The surface that this nanobody covers is a patch of β-strands rich in valine and leucine, bordered by loops that carry a pair of glutamates, a tryptophan, a serine and several prolines. It belongs to an NfeD-like C-terminal domain-containing protein from Actinomycetes.

The target sequence is: MARDASAVGRVGELVHPTRGADGPGEVKVRIRGASEIYLAWSEEPLPAGTAVLVVESRGARTVDVVPWSSPLPD

The starting nanobody is: QWQLVESGGGLVQAGGSLRLSCTASGFSASGYVMGWYRQTAGNEREWVAFINITGTPDYADSVKGRFTISRDNAKNTVYLQMNSLKPEDTAVYYCAAFGPTLSGHNHWGQGTPVTVSS

The two are predicted to dock like this:
Amino acid sequence: MARDASAVGRVGELVHPTRGADGPGEVKVRIRGASEIYLAWSEEPLPAGTAVLVVESRGARTVDVVPWSSPLPD
Amino acid sequence: QWQLVESGGGLVQAGGSLRLSCTASGFSASGYVMGWYRQTAGNEREWVAFINITGTPDYADSVKGRFTISRDNAKNTVYLQMNSLKPEDTAVYYCAAFGPTLSGHNHWGQGTPVTVSS
């Protein structure tokens, strides 16, 4: 079981904003019923509260994220 | 107007192979993280694979070693080669494109069904 790699492909919410290349934020991701917090980098600054998709793990509880929107209405 | 169109799904016996294709139009896929998700009835979409802008792939544990994602930017197309298929791989497979900015929306295809019979 790859604990940090388990975040890739999951949607989370930023609890601290990202600053693009100037610094990471923090993303909260729910994994197996528990909330996990990762340092999150994104290409552009993203405000706290933004839904994001984890697209890559850098290790050491650090991930890359992109903005997320729901795939399809029911 | 942008579009993602999947093809290559169908019915296949367990142990067999399929190759899914996803062609983008109206935008260049090379600027996006491209991915495949799958969904069975009554469940949320499950991540299968990503390929980042530089061509580096990543996979869900359940498909690692059996599936290969690749991109051909000259054809604006992303592929999912699925080998050693199992009945639990039965799902509707969706291609997706994820941009790095808030102004760039997620883009999703309409899905291609895959059925793996035992």

All structures and outcomes here are computed rather than measured, so real binding may differ. Residues are numbered sequentially along each chain, not by an antibody scheme.

At the start, the binder's Val33 in CDR1, Trp47 in the framework and Phe50 in CDR2 together cover target Val8, Gly9, Leu53 and Val55. CDR3 reaches from target Glu43 and Glu44 across to Pro67, Trp68 and Ser69. Each candidate is made from the template, meaning the best design so far, and is compared with it. Edits always refer to the binder.

The first candidate combines F98Y and T101L in CDR3, and its predicted affinity is far lower. In the template, Phe98 lies against target Leu53 and Trp68, while Thr101 rests on target Glu44. The model cannot place the variant with confidence. A hydroxyl may be unwelcome among hydrophobic neighbours, or a leucine beside an acid, but the two effects cannot be separated.

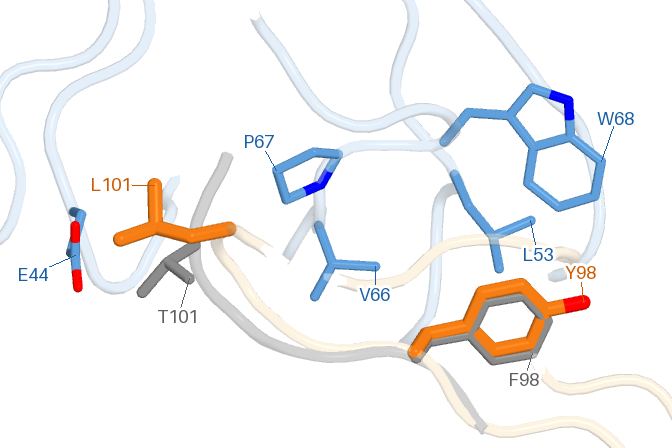
F98Y and T101L near target Glu44, Leu53 and Trp68, with old side chains gray, new ones orange and target residues blue. Here and below, any dashes link polar atoms that lie close in one sampled model; a bond that most other predictions lack is treated as absent in the text.

With N106V, also in CDR3, predicted affinity is much lower. The binder's Asn106 hydrogen-bonds to both the backbone and the side chain of target Ser69. Valine is similar in size but has no polar group to make those bonds, which may be why no reliable binding arrangement emerges.

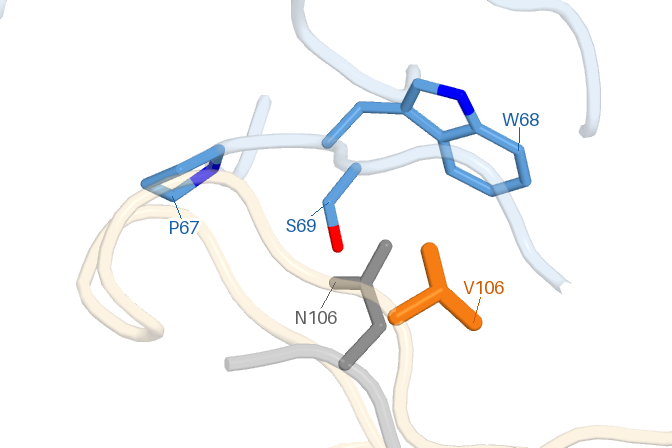
N106V laid onto the template's pose, beside target Pro67, Trp68 and Ser69.

N106H puts histidine at the same position and gives far lower predicted affinity. The binder's placement is again uncertain. Histidine can donate and accept hydrogen bonds, so polarity alone seems insufficient near target Ser69; the size and geometry of the asparagine amide probably matter too.

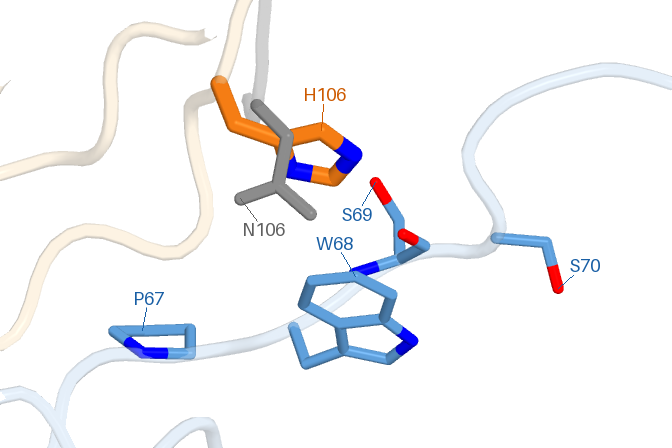
N106H overlaid on the template's pose, with target Pro67 through Ser70.

The next candidate carries P100V in CDR3, and predicted affinity is higher. The binder's Pro100 touches target Glu43; valine keeps that contact and also reaches target Val66, on a strand. The added hydrophobic contact is a plausible cause, though release from proline's backbone constraint could also help the loop settle. P100V enters the template.

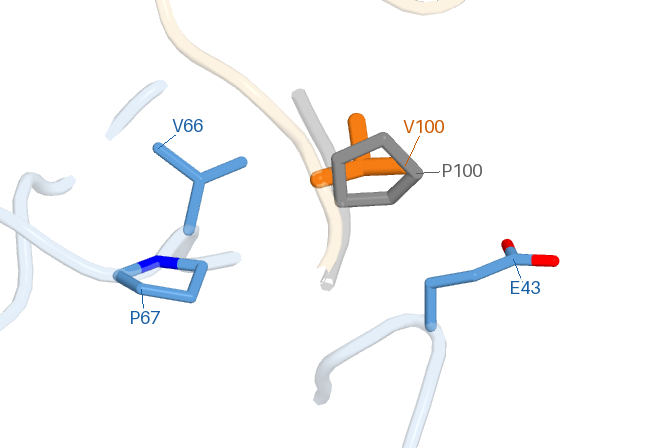
P100V with target Glu43, Val66 and Pro67.

When N106H is made on this new template, predicted affinity is lower. Here Asn106 nestles against target Trp68 and Ser69, bonding to the serine through both its own backbone and its side chain. Histidine stays against Trp68 and bonds to the target backbone at Pro67 and Ser69, but no longer to the serine's hydroxyl. That rearranged network appears to be a poorer substitute.

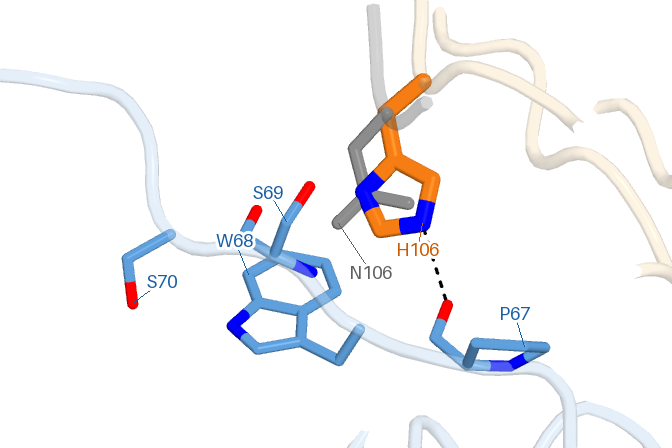
N106H beside target Pro67, Trp68, Ser69 and Ser70.

Pairing D58I in CDR2 with N106F makes predicted affinity far lower. The binder's Asp58 only grazes target Val8, Glu56 and Ser57, whereas Asn106 is closely engaged with target Ser69. There is no trustworthy complex to inspect. The earlier edits at 106 cast suspicion on the bulky, nonpolar phenylalanine, but D58I may contribute.

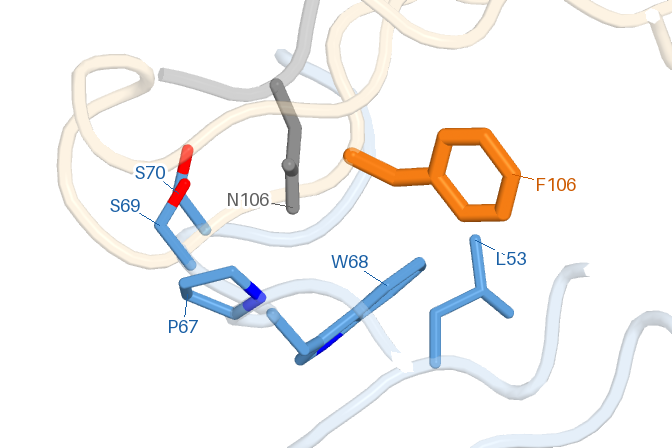
N106F laid onto the template's pose, near target Leu53, Trp68 and Ser69.

For F98Q, predicted affinity is much lower. The edit removes the aromatic ring that sits against target Leu53 and Trp68, and the model no longer settles on a binding mode. A flexible, polar glutamine probably cannot replace the broad hydrophobic face that these neighbours favor.

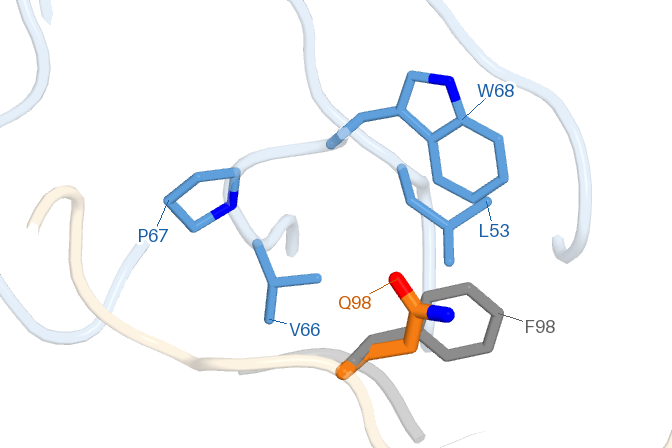
F98Q among target Leu53, Val66, Pro67 and Trp68.

N106L leaves predicted affinity far lower than the template's. Leucine is a useful comparison because it branches at the same carbon as asparagine, but ends in methyl groups. Its position on the target is unresolved, which suggests that a similar outline is not enough without side-chain hydrogen bonds to target Ser69.

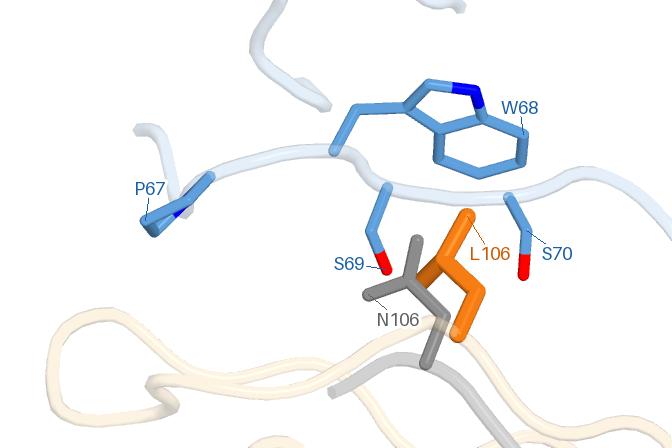
N106L superimposed on the template's pose, with target Pro67 through Ser70.

A candidate with N106I has much lower predicted affinity as well, and no dependable pose. Like valine, isoleucine branches next to the backbone and offers target Ser69 no polar partner. Aliphatic side chains of different shapes thus fare alike, consistent with a need for the amide.

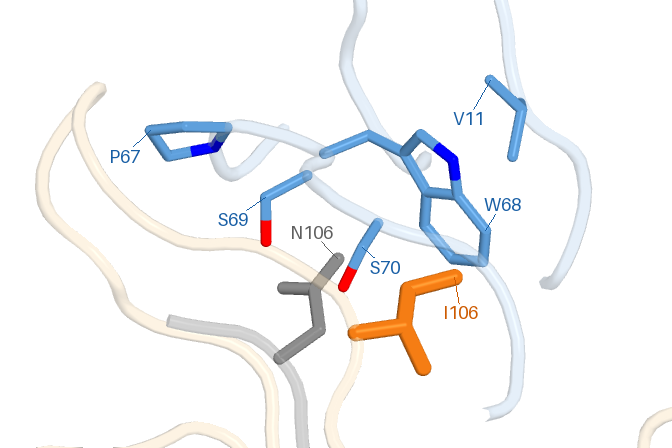
N106I laid onto the template's pose, near target Val11, Trp68 and Ser69.

F98L and V100I come together in CDR3, and predicted affinity is far lower. The template's Phe98 meets target Leu53 and Trp68, and its Val100 meets target Glu43 and Val66. Both edits preserve hydrophobicity, yet the model cannot dock the variant convincingly. Shape seems to matter at one or both positions.

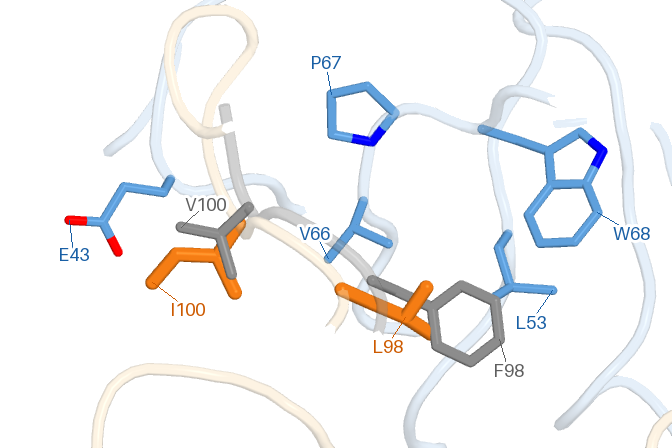
F98L and V100I with target Glu43, Leu53, Val66 and Trp68.

D58K reverses a charge in CDR2, and predicted affinity is about unchanged. Where aspartate skims target Val8, Glu56 and Ser57, lysine leans against Glu56, though without forming a salt bridge. Opposite charges near one another need not bring a gain, perhaps because water screens them at the edge of an interface. The template keeps Asp58.

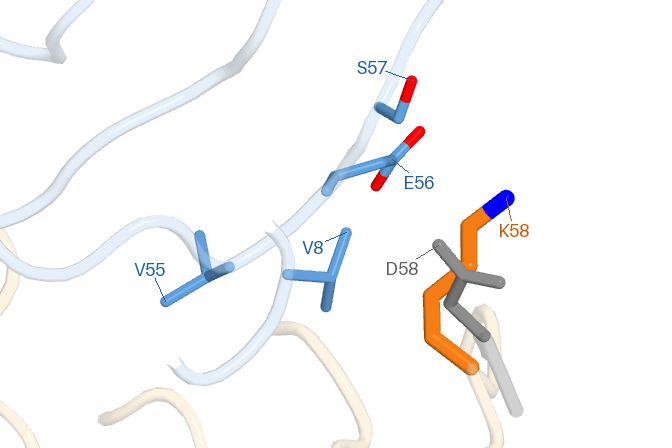
D58K near target Val8, Val55, Glu56 and Ser57.

With N106D, predicted affinity is far lower. Aspartate has almost the shape of asparagine, but trades the amide's hydrogen-bond donor for a negatively charged oxygen. No convincing complex is predicted. The likely lesson is that the site by target Trp68 and Ser69 favors a compact, neutral group able to donate a hydrogen bond.

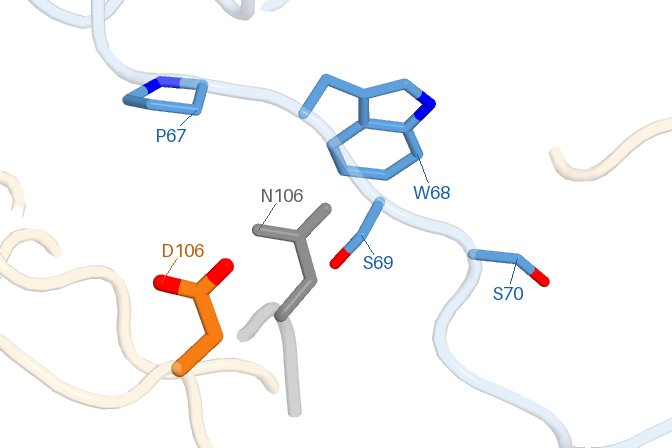
N106D beside target Pro67, Trp68, Ser69 and Ser70.

The candidate bearing F50Q and G99V shows much lower predicted affinity. The binder's Phe50 spans target Val8, Gly9, Leu53 and Val55, while Gly99 in CDR3 just brushes target Val66 and Pro67. Glutamine may cover the hydrophobic patch poorly, and valine may crowd or strain the loop. With both changed and the pose uncertain, neither can be singled out.

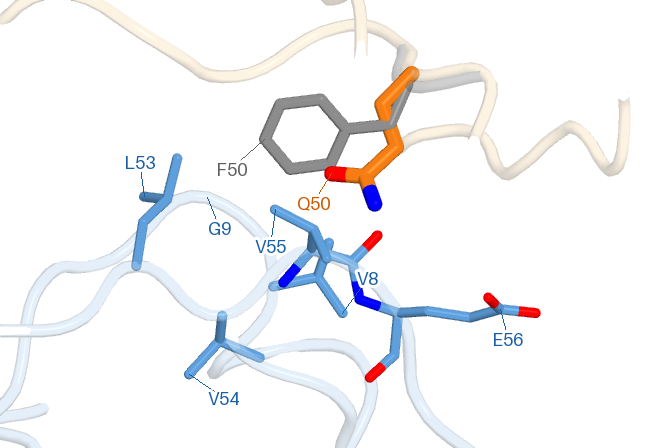
F50Q laid onto the template's pose, with target Val8, Gly9, Leu53 and Val55.

T54R, in CDR2, yields higher predicted affinity. Threonine has no consistent contact with the target, but the long, positively charged arginine forms a salt bridge with target Glu43, and the binder's Ile53 now meets the same glutamate. These gains apparently outweigh the loss of a hydrogen bond from Asn106 to target Ser69, and of the contact between the binder's Trp108 and target Trp68. T54R joins P100V in the template.

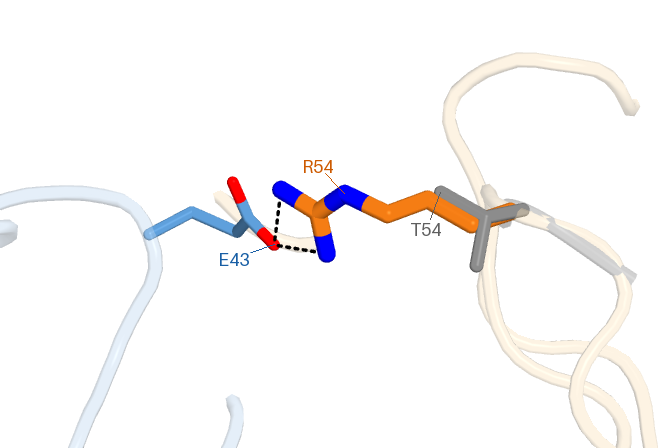
T54R with target Glu43.

After L102M in CDR3, predicted affinity is essentially the same. Methionine lies against target Leu46 and Pro67 just as leucine does, so this spot seems to accept either hydrophobic chain. Elsewhere, the binder's Trp108 gains contact with target Pro73, while Asn106 loses part of its hold on target Ser69. The edit is not carried forward.

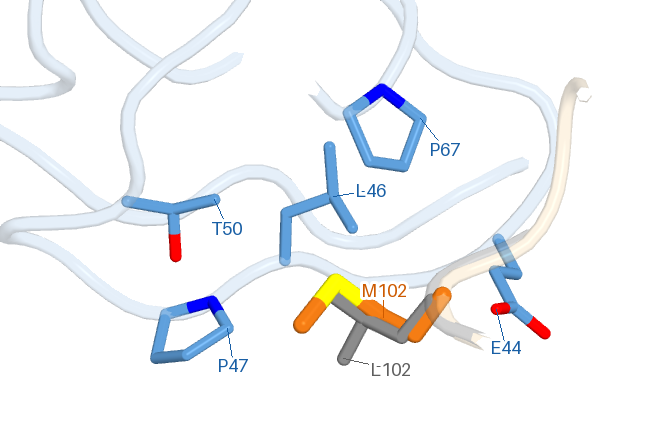
L102M among target Glu44, Leu46, Pro47, Thr50 and Pro67.

Combining R54F with N106Q gives far lower predicted affinity. Phenylalanine loses the salt bridge to target Glu43 and finds no lasting partner, and the binder's Ile53 also parts from that glutamate. Glutamine, a carbon longer than asparagine, touches target Trp68 and still bonds to the backbone of target Ser69, but the bond from its own backbone is gone. Either edit could be costly, and a new backbone hydrogen bond from Leu102 to target Glu44 does not compensate.

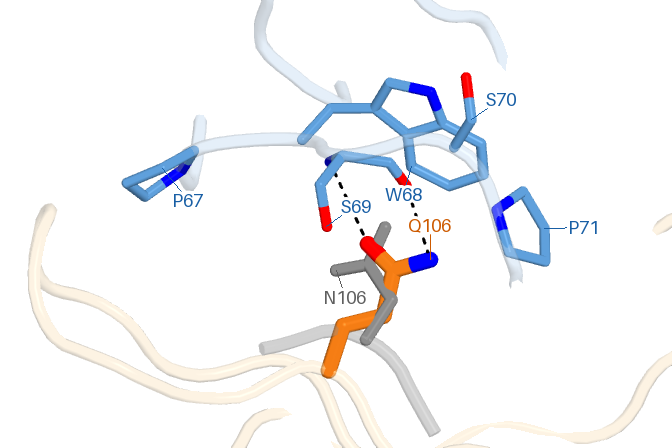
N106Q alongside target Pro67 through Pro71.

D58T and G99S are made together, and predicted affinity is higher. The local contacts do not explain why: Thr58 remains at the fringe of target Val8, Val55 and Glu56, and Ser99 at the fringe of target Val66 and Pro67. Elsewhere in the binder, Leu102 gains a backbone hydrogen bond to target Glu44 and Trp108 reaches target Pro73, while Val100 and Asn106 lose their packing against target Val66 and Ser69, respectively. CDR3 may have shifted a little. Both edits enter the template, with neither credited alone.

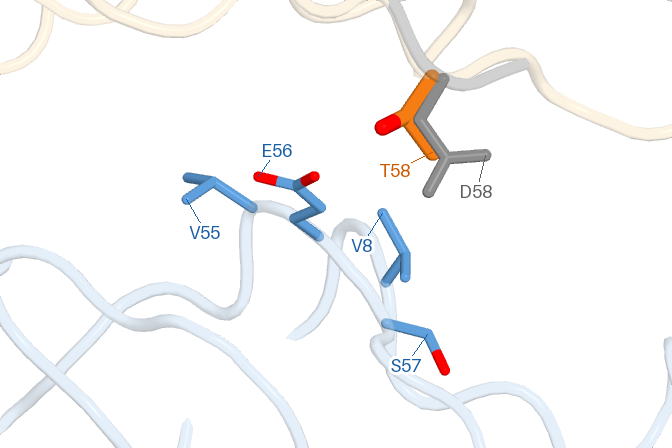
D58T near target Val8, Val55, Glu56 and Ser57.

V33P changes CDR1, and predicted affinity is much lower. Valine rests on target Val55, whereas proline leaves it and only skirts target Val66. The binder's Ile53 and Trp108 also lose contact with target Glu43 and Pro73, respectively. Such scattered losses suggest that the edit disturbs how the binder sits.

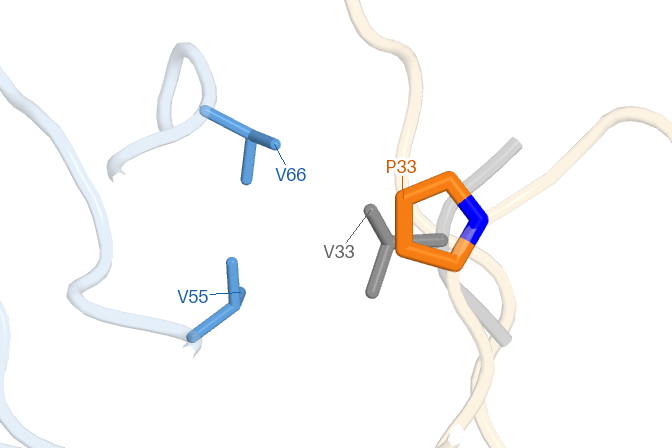
V33P with target Val55 and Val66.

For V33L with T101R, predicted affinity is far lower. The new contacts look attractive: Leu33 still meets target Val55, and Arg101 adds a salt bridge to its contact with target Glu44. However, the binder's Leu102 exchanges target Pro67 for Pro47, and Trp108 loses target Pro73. One or both larger side chains may displace CDR3, so a new salt bridge has to be judged along with what moves around it.

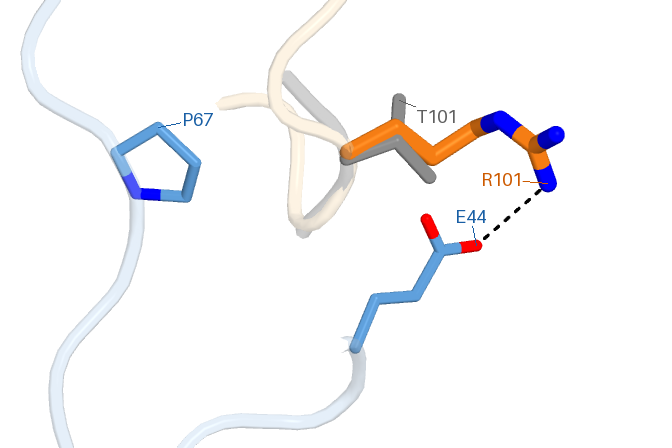
T101R with target Glu44 and Pro67.

The best design overall is the template carrying T54R, D58T, G99S and P100V. Its predicted affinity is far higher than that of the start, and its interface is modelled with confidence.

Its sequence is: QWQLVESGGGLVQAGGSLRLSCTASGFSASGYVMGWYRQTAGNEREWVAFINIRGTPTYADSVKGRFTISRDNAKNTVYLQMNSLKPEDTAVYYCAAFSVTLSGHNHWGQGTPVTVSS

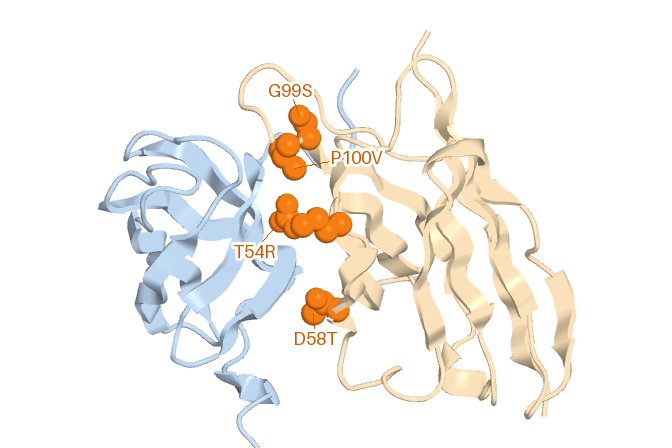
The whole final complex, with the target pale blue, the binder pale orange and the side chains that differ from the start as orange spheres.

Against this target, the predictions favor a closely fitted hydrophobic centre. The binder's aromatic Trp47 and Phe50, together with Val33, cover target Val8, Gly9, Leu53 and Val55, and Phe98 lies against target Leu53 and Trp68. Binder position 102 accepts leucine or methionine against target Leu46 and Pro67, and position 100 does better with valine than with proline.

Around that centre, they favor well-placed polar groups: asparagine at 106 for target Ser69, and the long, positive arginine at 54 for target Glu43. The small, polar Thr58 and Ser99 are favored as a pair. In the final model, the binder's Asn52 also hydrogen-bonds to target Glu56, Asp61 forms a salt bridge with target Arg3, and Trp108 engages target Pro71 and Pro73, though no edit tests these binder positions.

The predictions argue against replacing Asn106, whether with an aliphatic, ring-shaped or acidic side chain, and against glutamine at 98 or proline at 33. Paired edits also counsel caution, less conclusively, about other substitutions at 98, a polar residue at 50, and longer side chains at 33 or 101.